# A nanobody at the tryptophan site of TsaE

A tryptophan projecting from a helix, with glutamates close by, was the most distinctive residue of this site on TsaE, a tRNA threonylcarbamoyladenosine biosynthesis protein from Pseudomonadota. All structures and outcomes here were computed, and none was tested experimentally.

Target sequence: MKSYLATSEDTEQFGAKLWQVLPPKALVFLQGDLGAGKTTLVRGFLRAGGFSGAIKSPTYTLVEEYSIGTQKIFHFDLYRLSEPEELEWIGINDYFDQNSLCFIEWPTKGAGFLPMPDYEISLMNHGSGRQIIMQTLKNL

Starting nanobody sequence: QVQLQESGGGLVQAGGSLRLSCAASGNVSSIDAVGWYRQAPGKEREFVAGIFQSRTNYADSVKGRFTISRDNAKNTVYLQMNSLKPEDTAVYYCAALSLIFEKKYWGQGTQVTVSS

Here is the predicted structure of the unmutated complex.
């Protein structure tokens, strides 16, 4: 799936579409440079699900947790990891073992300590907007 | 800077217990995660247990036998080791992670020897 996103509102609307199509348990890698709209995409997803609270980037907290009804969502940002092995002592696999949907920004920072994702979403600069590419990586 | 000081190592019979302590000093407010690693002779350092926020995590080889805990008032992390086995023999290292400084800090290690 490939789409053009002219504005940050378009990025949020793509996130809202993901609420409709993603299964309740999934691992999603978010690729893209700083400021590419990864957190904006997750905000759109959460708002579409009915989350009304503050939505903060997890860059300095590593993970933010959200609950919408019985749906658990974890939003990770691995940008500030110094080494991938650090994922062991935060217990990252325990997050994936729950009936939860996980978004991971900067997944390459965790290389060797993350499982293969179910989906990979790439946000790239394209003109004054963004190009988004979504891939399904596991056989369903 | 963060300094970590381990204590509580020693010699113990198989099936016995030990409690390790790790006192943190310096810029302790910058610490986001704490944990224990161990290194047996001739082997690579391996993860044992960690605390991140309110979550604890354990290596499979120690689950159910070891318990990590933290006393924030004392800036001290503990590792309670029960049902010790000879394969638990190693130097045990305390470690701390600071996300804001993008750094991992290590203690000097404390020897644990489990005799059969």
């Amino acid at each position: 799936m490939k789409s053009y996103l002219a504005t940050s509102e378009d990025t949020e609307q793509f996130g809202a579409k993901l609420w409709q199509v993603l299964p309740p348990k999934a691992l999603v890698f978010l690729q893209g440079d700083l400021g590419a709209g990864k957190t904006t995409l997750v905000r759109g997803f959460l708002r579409a699900g009915g989350f009304s609270g503050a939505i903060k980037s997890p860059t300095y907290t590593l993970v933010e947790e959200y609950s919408i009804g019985t749906q658990k969502i974890f939003h990770f940002d691995l940008y500030r990891l110094s080494e991938p092995e650090e994922l062991e002592w935060i217990g990252i696999n325990d997050y994936f073992d729950q009936n939860s949907l996980c978004f991971i920004e900067w997944p390459t920072k965790g290389a060797g300590f993350l499982p293969m994702p179910d989906y990979e979403i790439s946000l790239m600069n394209h003109g004054s907007g963004r190009q988004i590419i979504m891939q399904t990586l596991k056989n369903l | 800077q963060v300094q970590l000081q381990e204590s509580g190592g020693g010699l113990v019979q198989a099936g016995g217990s030990l409690r390790l302590s790790c006192a943190a000093s310096g810029n302790v407010s910058s610490i986001d995660a704490v944990g224990w690693y161990r290194q047996a002779p001739g082997k690579e350092r391996e993860f044992v247990a960690g605390i991140f926020q309110s979550r604890t995590n354990y290596a499979d080889s120690v689950k159910g036998r070891f318990t990590i805990s933290r006393d924030n008032a004392k800036n001290t992390v503990y590792l309670q080791m029960n049902s010790l086995k000879p394969e638990d023999t190693a130097v045990y290292y305390c470690a701390a992670l600071s996300l804001i400084f993008e750094k991992k800090y290590w203690g000097q290690g404390t020897q644990v020897t489990v005799s059969s």

Numbering is sequential along each chain rather than by an antibody scheme. In the starting model, target Trp89 lay against the binder's framework residues Tyr37 and Phe47 and its CDR3 residues Ala95, Leu97 and Lys104. CDR2 covered target Leu62, Val63, Ile90, Gly91 and Tyr95, while CDR3 also reached target Arg80. Each variant was built on, and compared with, the baseline: the best design up to that point.

## CDR2 and the surface beside Trp89

For the G50E variant, predicted affinity declined sharply. Binder Gly50, in CDR2, had only grazed target Trp89, and the variant could not be placed reliably on the target. A charged side chain probably fitted poorly so near the indole ring.

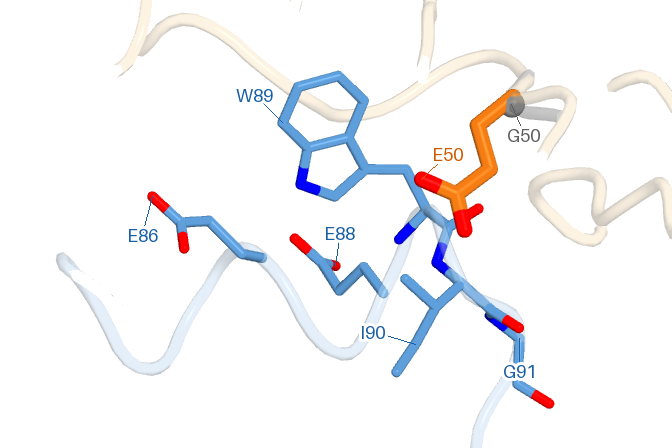
G50E laid onto the baseline pose, with the old residue gray, the new one orange and target residues, including Trp89 and Ile90, blue. Each close-up shows one of several predicted models, with close polar atoms joined by dashes; a bond that most other predictions lack is treated as absent in the text.

As a variant of the baseline, F52Y/N57S/A95T was a much weaker predicted binder. Binder Phe52 had rested on target Leu62, Val63 and Ile90, binder Asn57 on target Gly91, and binder Ala95 on target Trp89. No dependable pose emerged, and the loss could not be assigned to one substitution.

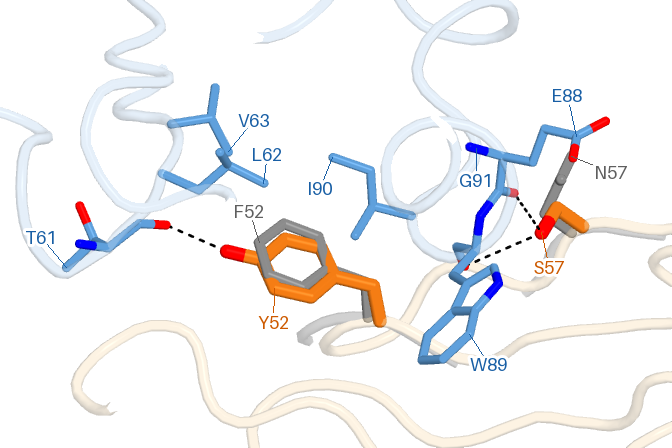
F52Y and N57S, with target Leu62, Val63, Ile90 and Gly91.

Under N57L, modelled binding was far worse, with no trustworthy pose. Leucine is close to asparagine in size but its side chain cannot hydrogen bond, which suggested that the amide mattered beside target Gly91, where the main chain is accessible.

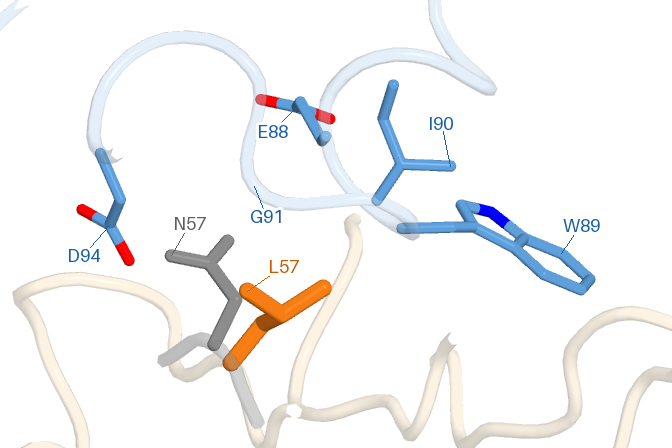
N57L, with target Glu88, Gly91 and Asp94.

The computed interaction between the target and A33T/N57Y/A96W suffered badly. Binder Ala33 in CDR1 and Ala96 in CDR3 had been at the fringe of target Trp89. Both grew, and the amide beside target Gly91 gave way to a ring. Crowding was plausible, but the complex was too uncertain to show it.

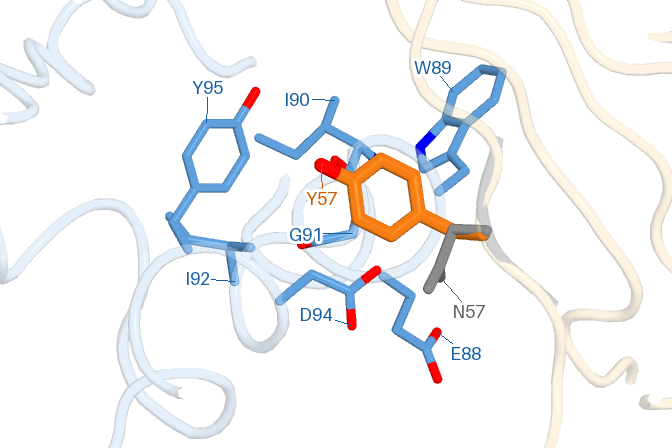
N57Y laid onto the baseline pose, with target Gly91, Asp94 and Tyr95.

## The acidic rim and the Thr61 segment

The binder bearing K104R was predicted to engage the target about as tightly as the baseline did. Binder Lys104 had formed salt bridges with target Glu83 and Glu86; arginine paired with Glu85 and Glu86 and still lay against Trp89. Either cation apparently suited this acidic rim, and the baseline kept its lysine.

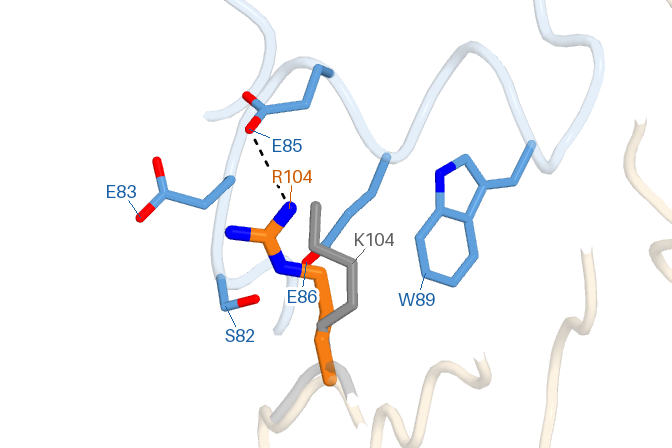
K104R, with target Glu83, Glu85, Glu86 and Trp89.

The upshot for F52Q was better predicted binding. This CDR2 position gave up its packing against target Leu62 and Val63, kept Ile90, and gained a hydrogen bond to the Thr61 backbone. Binder Leu99 also settled against target Tyr60, Thr61 and Arg80. These gains may have outweighed the lost aromatic contact, and F52Q was carried forward.

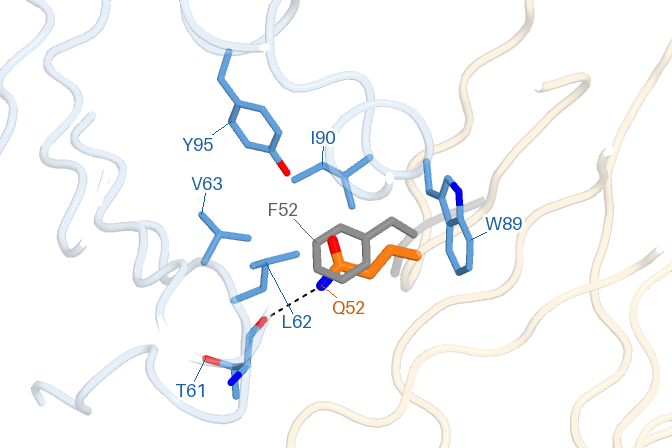
F52Q, with target Thr61, Leu62, Val63 and Ile90.

## The CDR3 leucines

For the L97N/L99H/E102D variant, predicted affinity fell steeply. Binder Leu97 had pressed against target Glu86 and Trp89, binder Leu99 against target Tyr60, Thr61, Leu62 and Arg80, and binder Glu102 had made a salt bridge to that arginine. No reliable pose remained, perhaps because the leucines became polar while the acid lost reach.

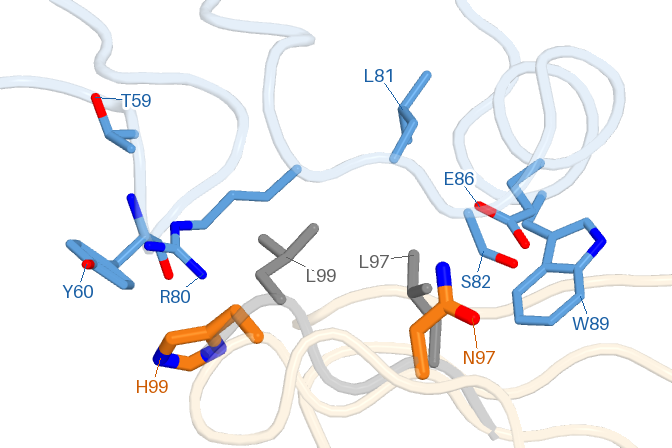
L99H and L97N laid onto the baseline pose, with target Tyr60, Arg80, Glu86 and Trp89.

As a variant of the baseline, L97I was predicted to be a far weaker binder, and its placement was uncertain. Isoleucine keeps leucine's size and hydrophobicity but branches nearer the backbone, so the fit against target Glu86 and Trp89 seemed to depend on shape.

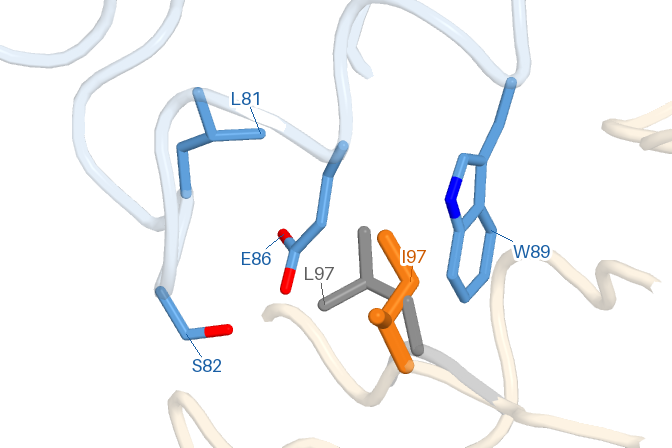
L97I, with target Leu81, Glu86 and Trp89.

Under I51L/R55I/L99I, computed binding was much worse. In CDR2, Ile51 had scarcely reached target Trp89, whereas Arg55 had both leaned on and hydrogen bonded to target Tyr95. The variant removed that polar side chain and reshaped binder Leu99 beside the target's Tyr60 loop. Without a credible pose, the cause stayed unresolved.

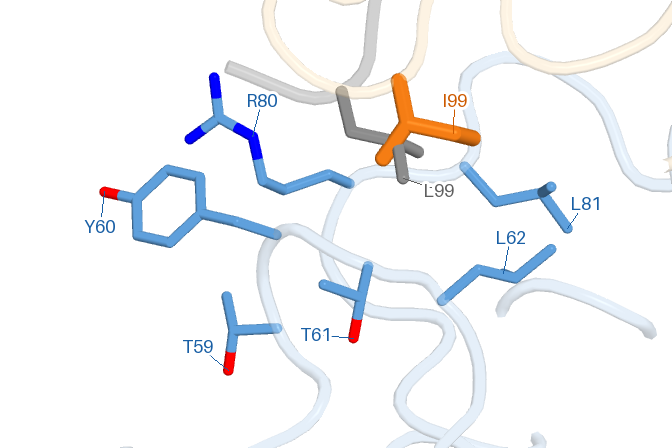
L99I, with target Tyr60, Thr61, Leu62 and Arg80.

## CDR1 and the Trp89 pocket

The modelled interaction between the target and G35A benefited. Binder Gly35, in CDR1, had made only glancing contact with target Trp89, while alanine packed against it. The added methyl group probably filled a small gap beside the indole, and G35A joined the baseline.

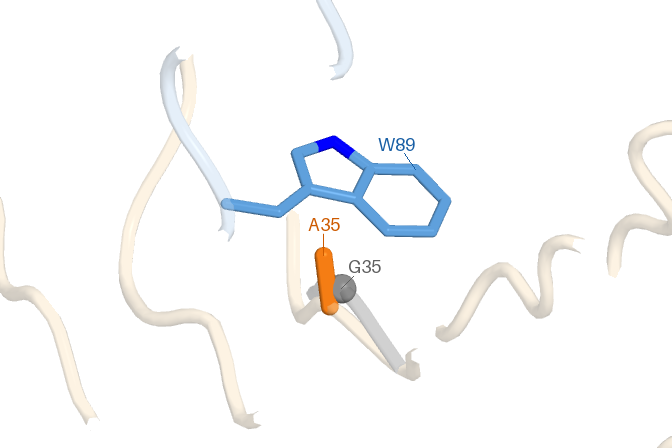
G35A, with target Trp89.

The binder bearing A33Y/L97G/E102D was expected to engage the target far less tightly than the baseline did. Binder Ala33 by then touched target Trp89, as did binder Leu97, so the variant added bulk at one part of the pocket and stripped it from another. It also shortened the acid paired with target Arg80. No convincing pose was available to separate these effects.

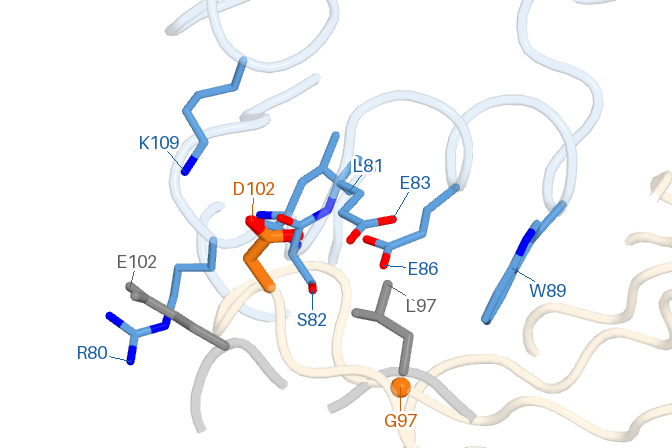
E102D and L97G laid onto the baseline pose, with target Arg80, Glu86 and Trp89.

## The Tyr60 and Arg80 loops

With Q53R/E102R/K104T, the result was better predicted binding. Binder Gln53, in CDR2, had lacked a steady partner, but arginine hydrogen bonded to the backbone of target Thr61 and Val63. In CDR3, Arg102 gave up the salt bridge to target Arg80, instead packing against Tyr79 and Arg80 and bonding to the Tyr79 backbone, despite the like charge of target Lys109 nearby. Binder Thr104 traded the lysine's salt bridges for hydrogen bonds to target Ser82 and Glu86, and still touched Trp89. The new hydrogen bonds may together have repaid the lost ion pairs, and all three substitutions were kept.

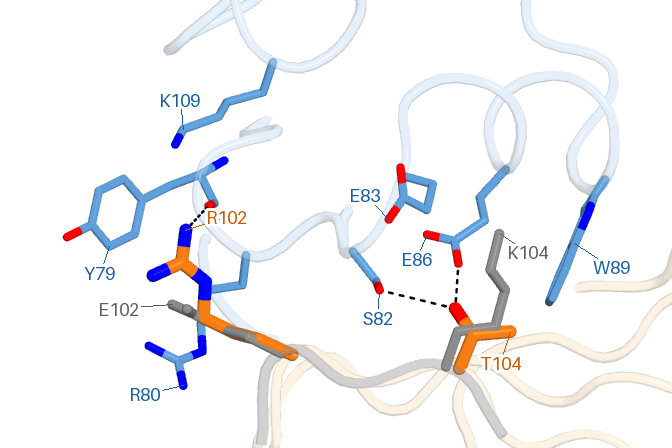
K104T and E102R, with target Tyr79, Arg80, Ser82, Glu86 and Lys109.

For the D32N/V34N/Q52F variant, predicted affinity improved. In CDR1, Asp32 had only brushed target Tyr60, whereas asparagine hydrogen bonded to its backbone; position 34 stayed marginal to target Trp89. Binder Phe52 returned to target Leu62, Val63 and Ile90, losing the glutamine's bond to Thr61. That bond was perhaps dispensable once binder Arg53 held the same backbone, though no variant isolated this. All three substitutions entered the baseline.

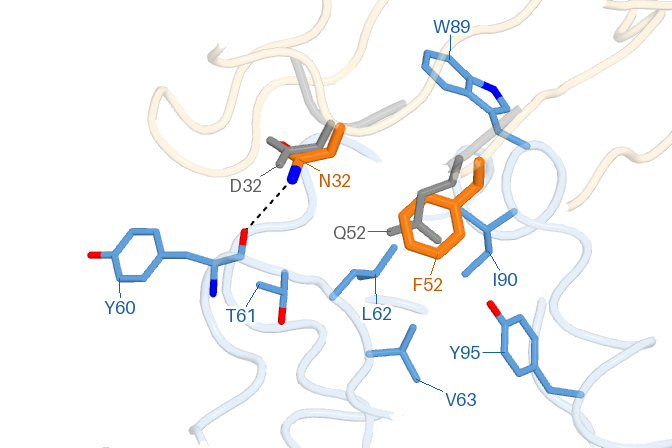
Q52F and D32N, with target Tyr60, Leu62, Val63 and Ile90.

As a variant of the baseline, L99E was a much weaker computed binder. Binder Leu99 had nestled among target Tyr60, Thr61, Leu62 and Arg80, with a backbone hydrogen bond to Arg80. Glutamate hardly reached that arginine, and binder Thr104 lost its bond to target Ser82. Despite the nearby positive charge, this spot appeared to need nonpolar packing.

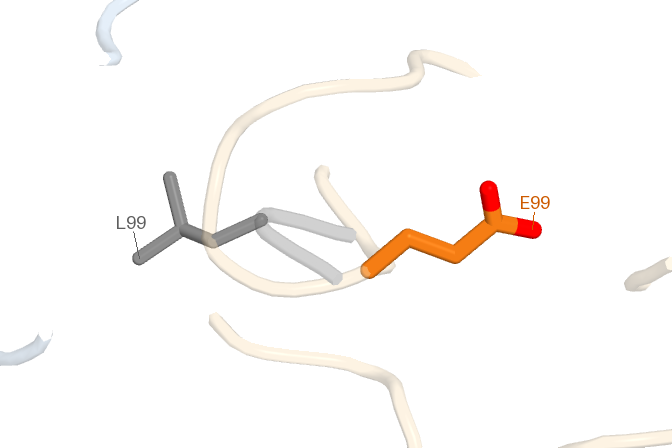
L99E, with the baseline binder laid onto the variant's pose and no target residue close enough to be drawn.

Under G50V/I100L/R102K, predicted binding was far worse. Binder Val50 pressed on target Trp89 and Ile90, where glycine had made little contact. Binder Leu100 kept the isoleucine's contacts with target Tyr60 and Arg80, while binder Lys102 lost the bond to the target's Tyr79 backbone. Elsewhere, binder Tyr37 and Arg53 lost hydrogen bonds to target Trp89 and Thr61 respectively, and binder Phe47 left target Glu88. Valine may have nudged the tryptophan out of its seat, although it was not tested alone.

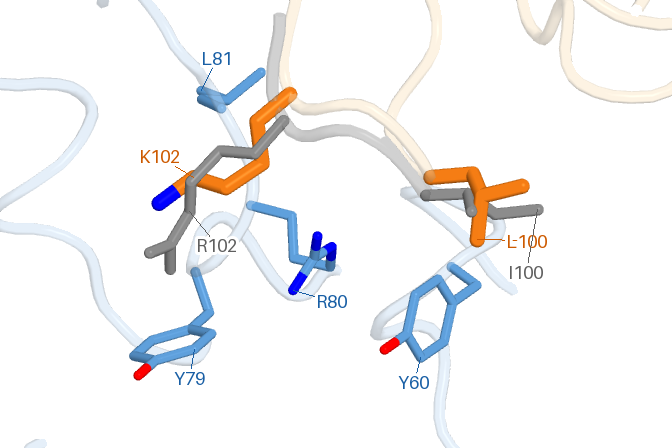
R102K and I100L, with target Tyr60, Tyr79 and Arg80.

## The whole interface

The best design was the baseline reached with D32N/V34N/Q52F, and it was predicted to bind far better than the start. It carried D32N, V34N, G35A, Q53R, E102R and K104T, with position 52 back at phenylalanine.

Final nanobody sequence: QVQLQESGGGLVQAGGSLRLSCAASGNVSSINANAWYRQAPGKEREFVAGIFRSRTNYADSVKGRFTISRDNAKNTVYLQMNSLKPEDTAVYYCAALSLIFRKTYWGQGTQVTVSS

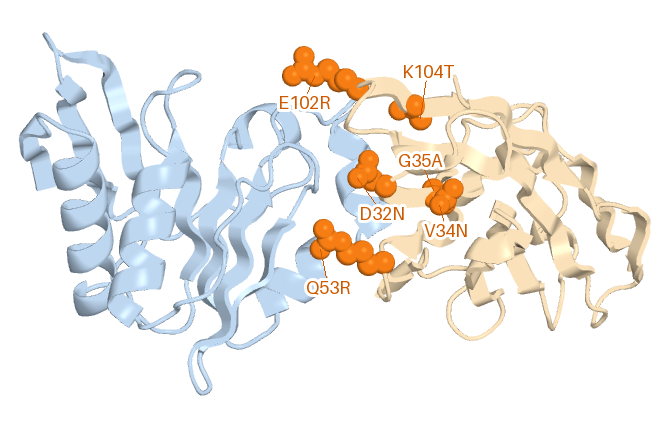
The final complex, with the target pale blue, the binder pale orange and side chains that differ from the start as orange spheres.

The predictions favored a close-fitting pocket for target Trp89, lined by binder Tyr37, Phe47 and Leu97, with small alanines at 35 and 95 and glycine left at 50. Beside it they favored leucine at binder position 99, between the target's Tyr60 and Arg80 loops, with the backbone at 99 and 100 bonded to Arg80. Binder position 52 accepted phenylalanine or glutamine, apparently depending on its neighbors.

Around that core, the preferred designs offered hydrogen bonds to the target's main chain from binder Asn32, Arg53, Asn57 and Arg102. Binder Arg55 met target Glu65 and Tyr95, and position 104 could serve the acidic rim with a cation or, alongside other substitutions, a hydroxyl. The predictions argued against larger side chains at binder position 50, loss of the amide at 57, branching next to the backbone at 97 and an acid at 99.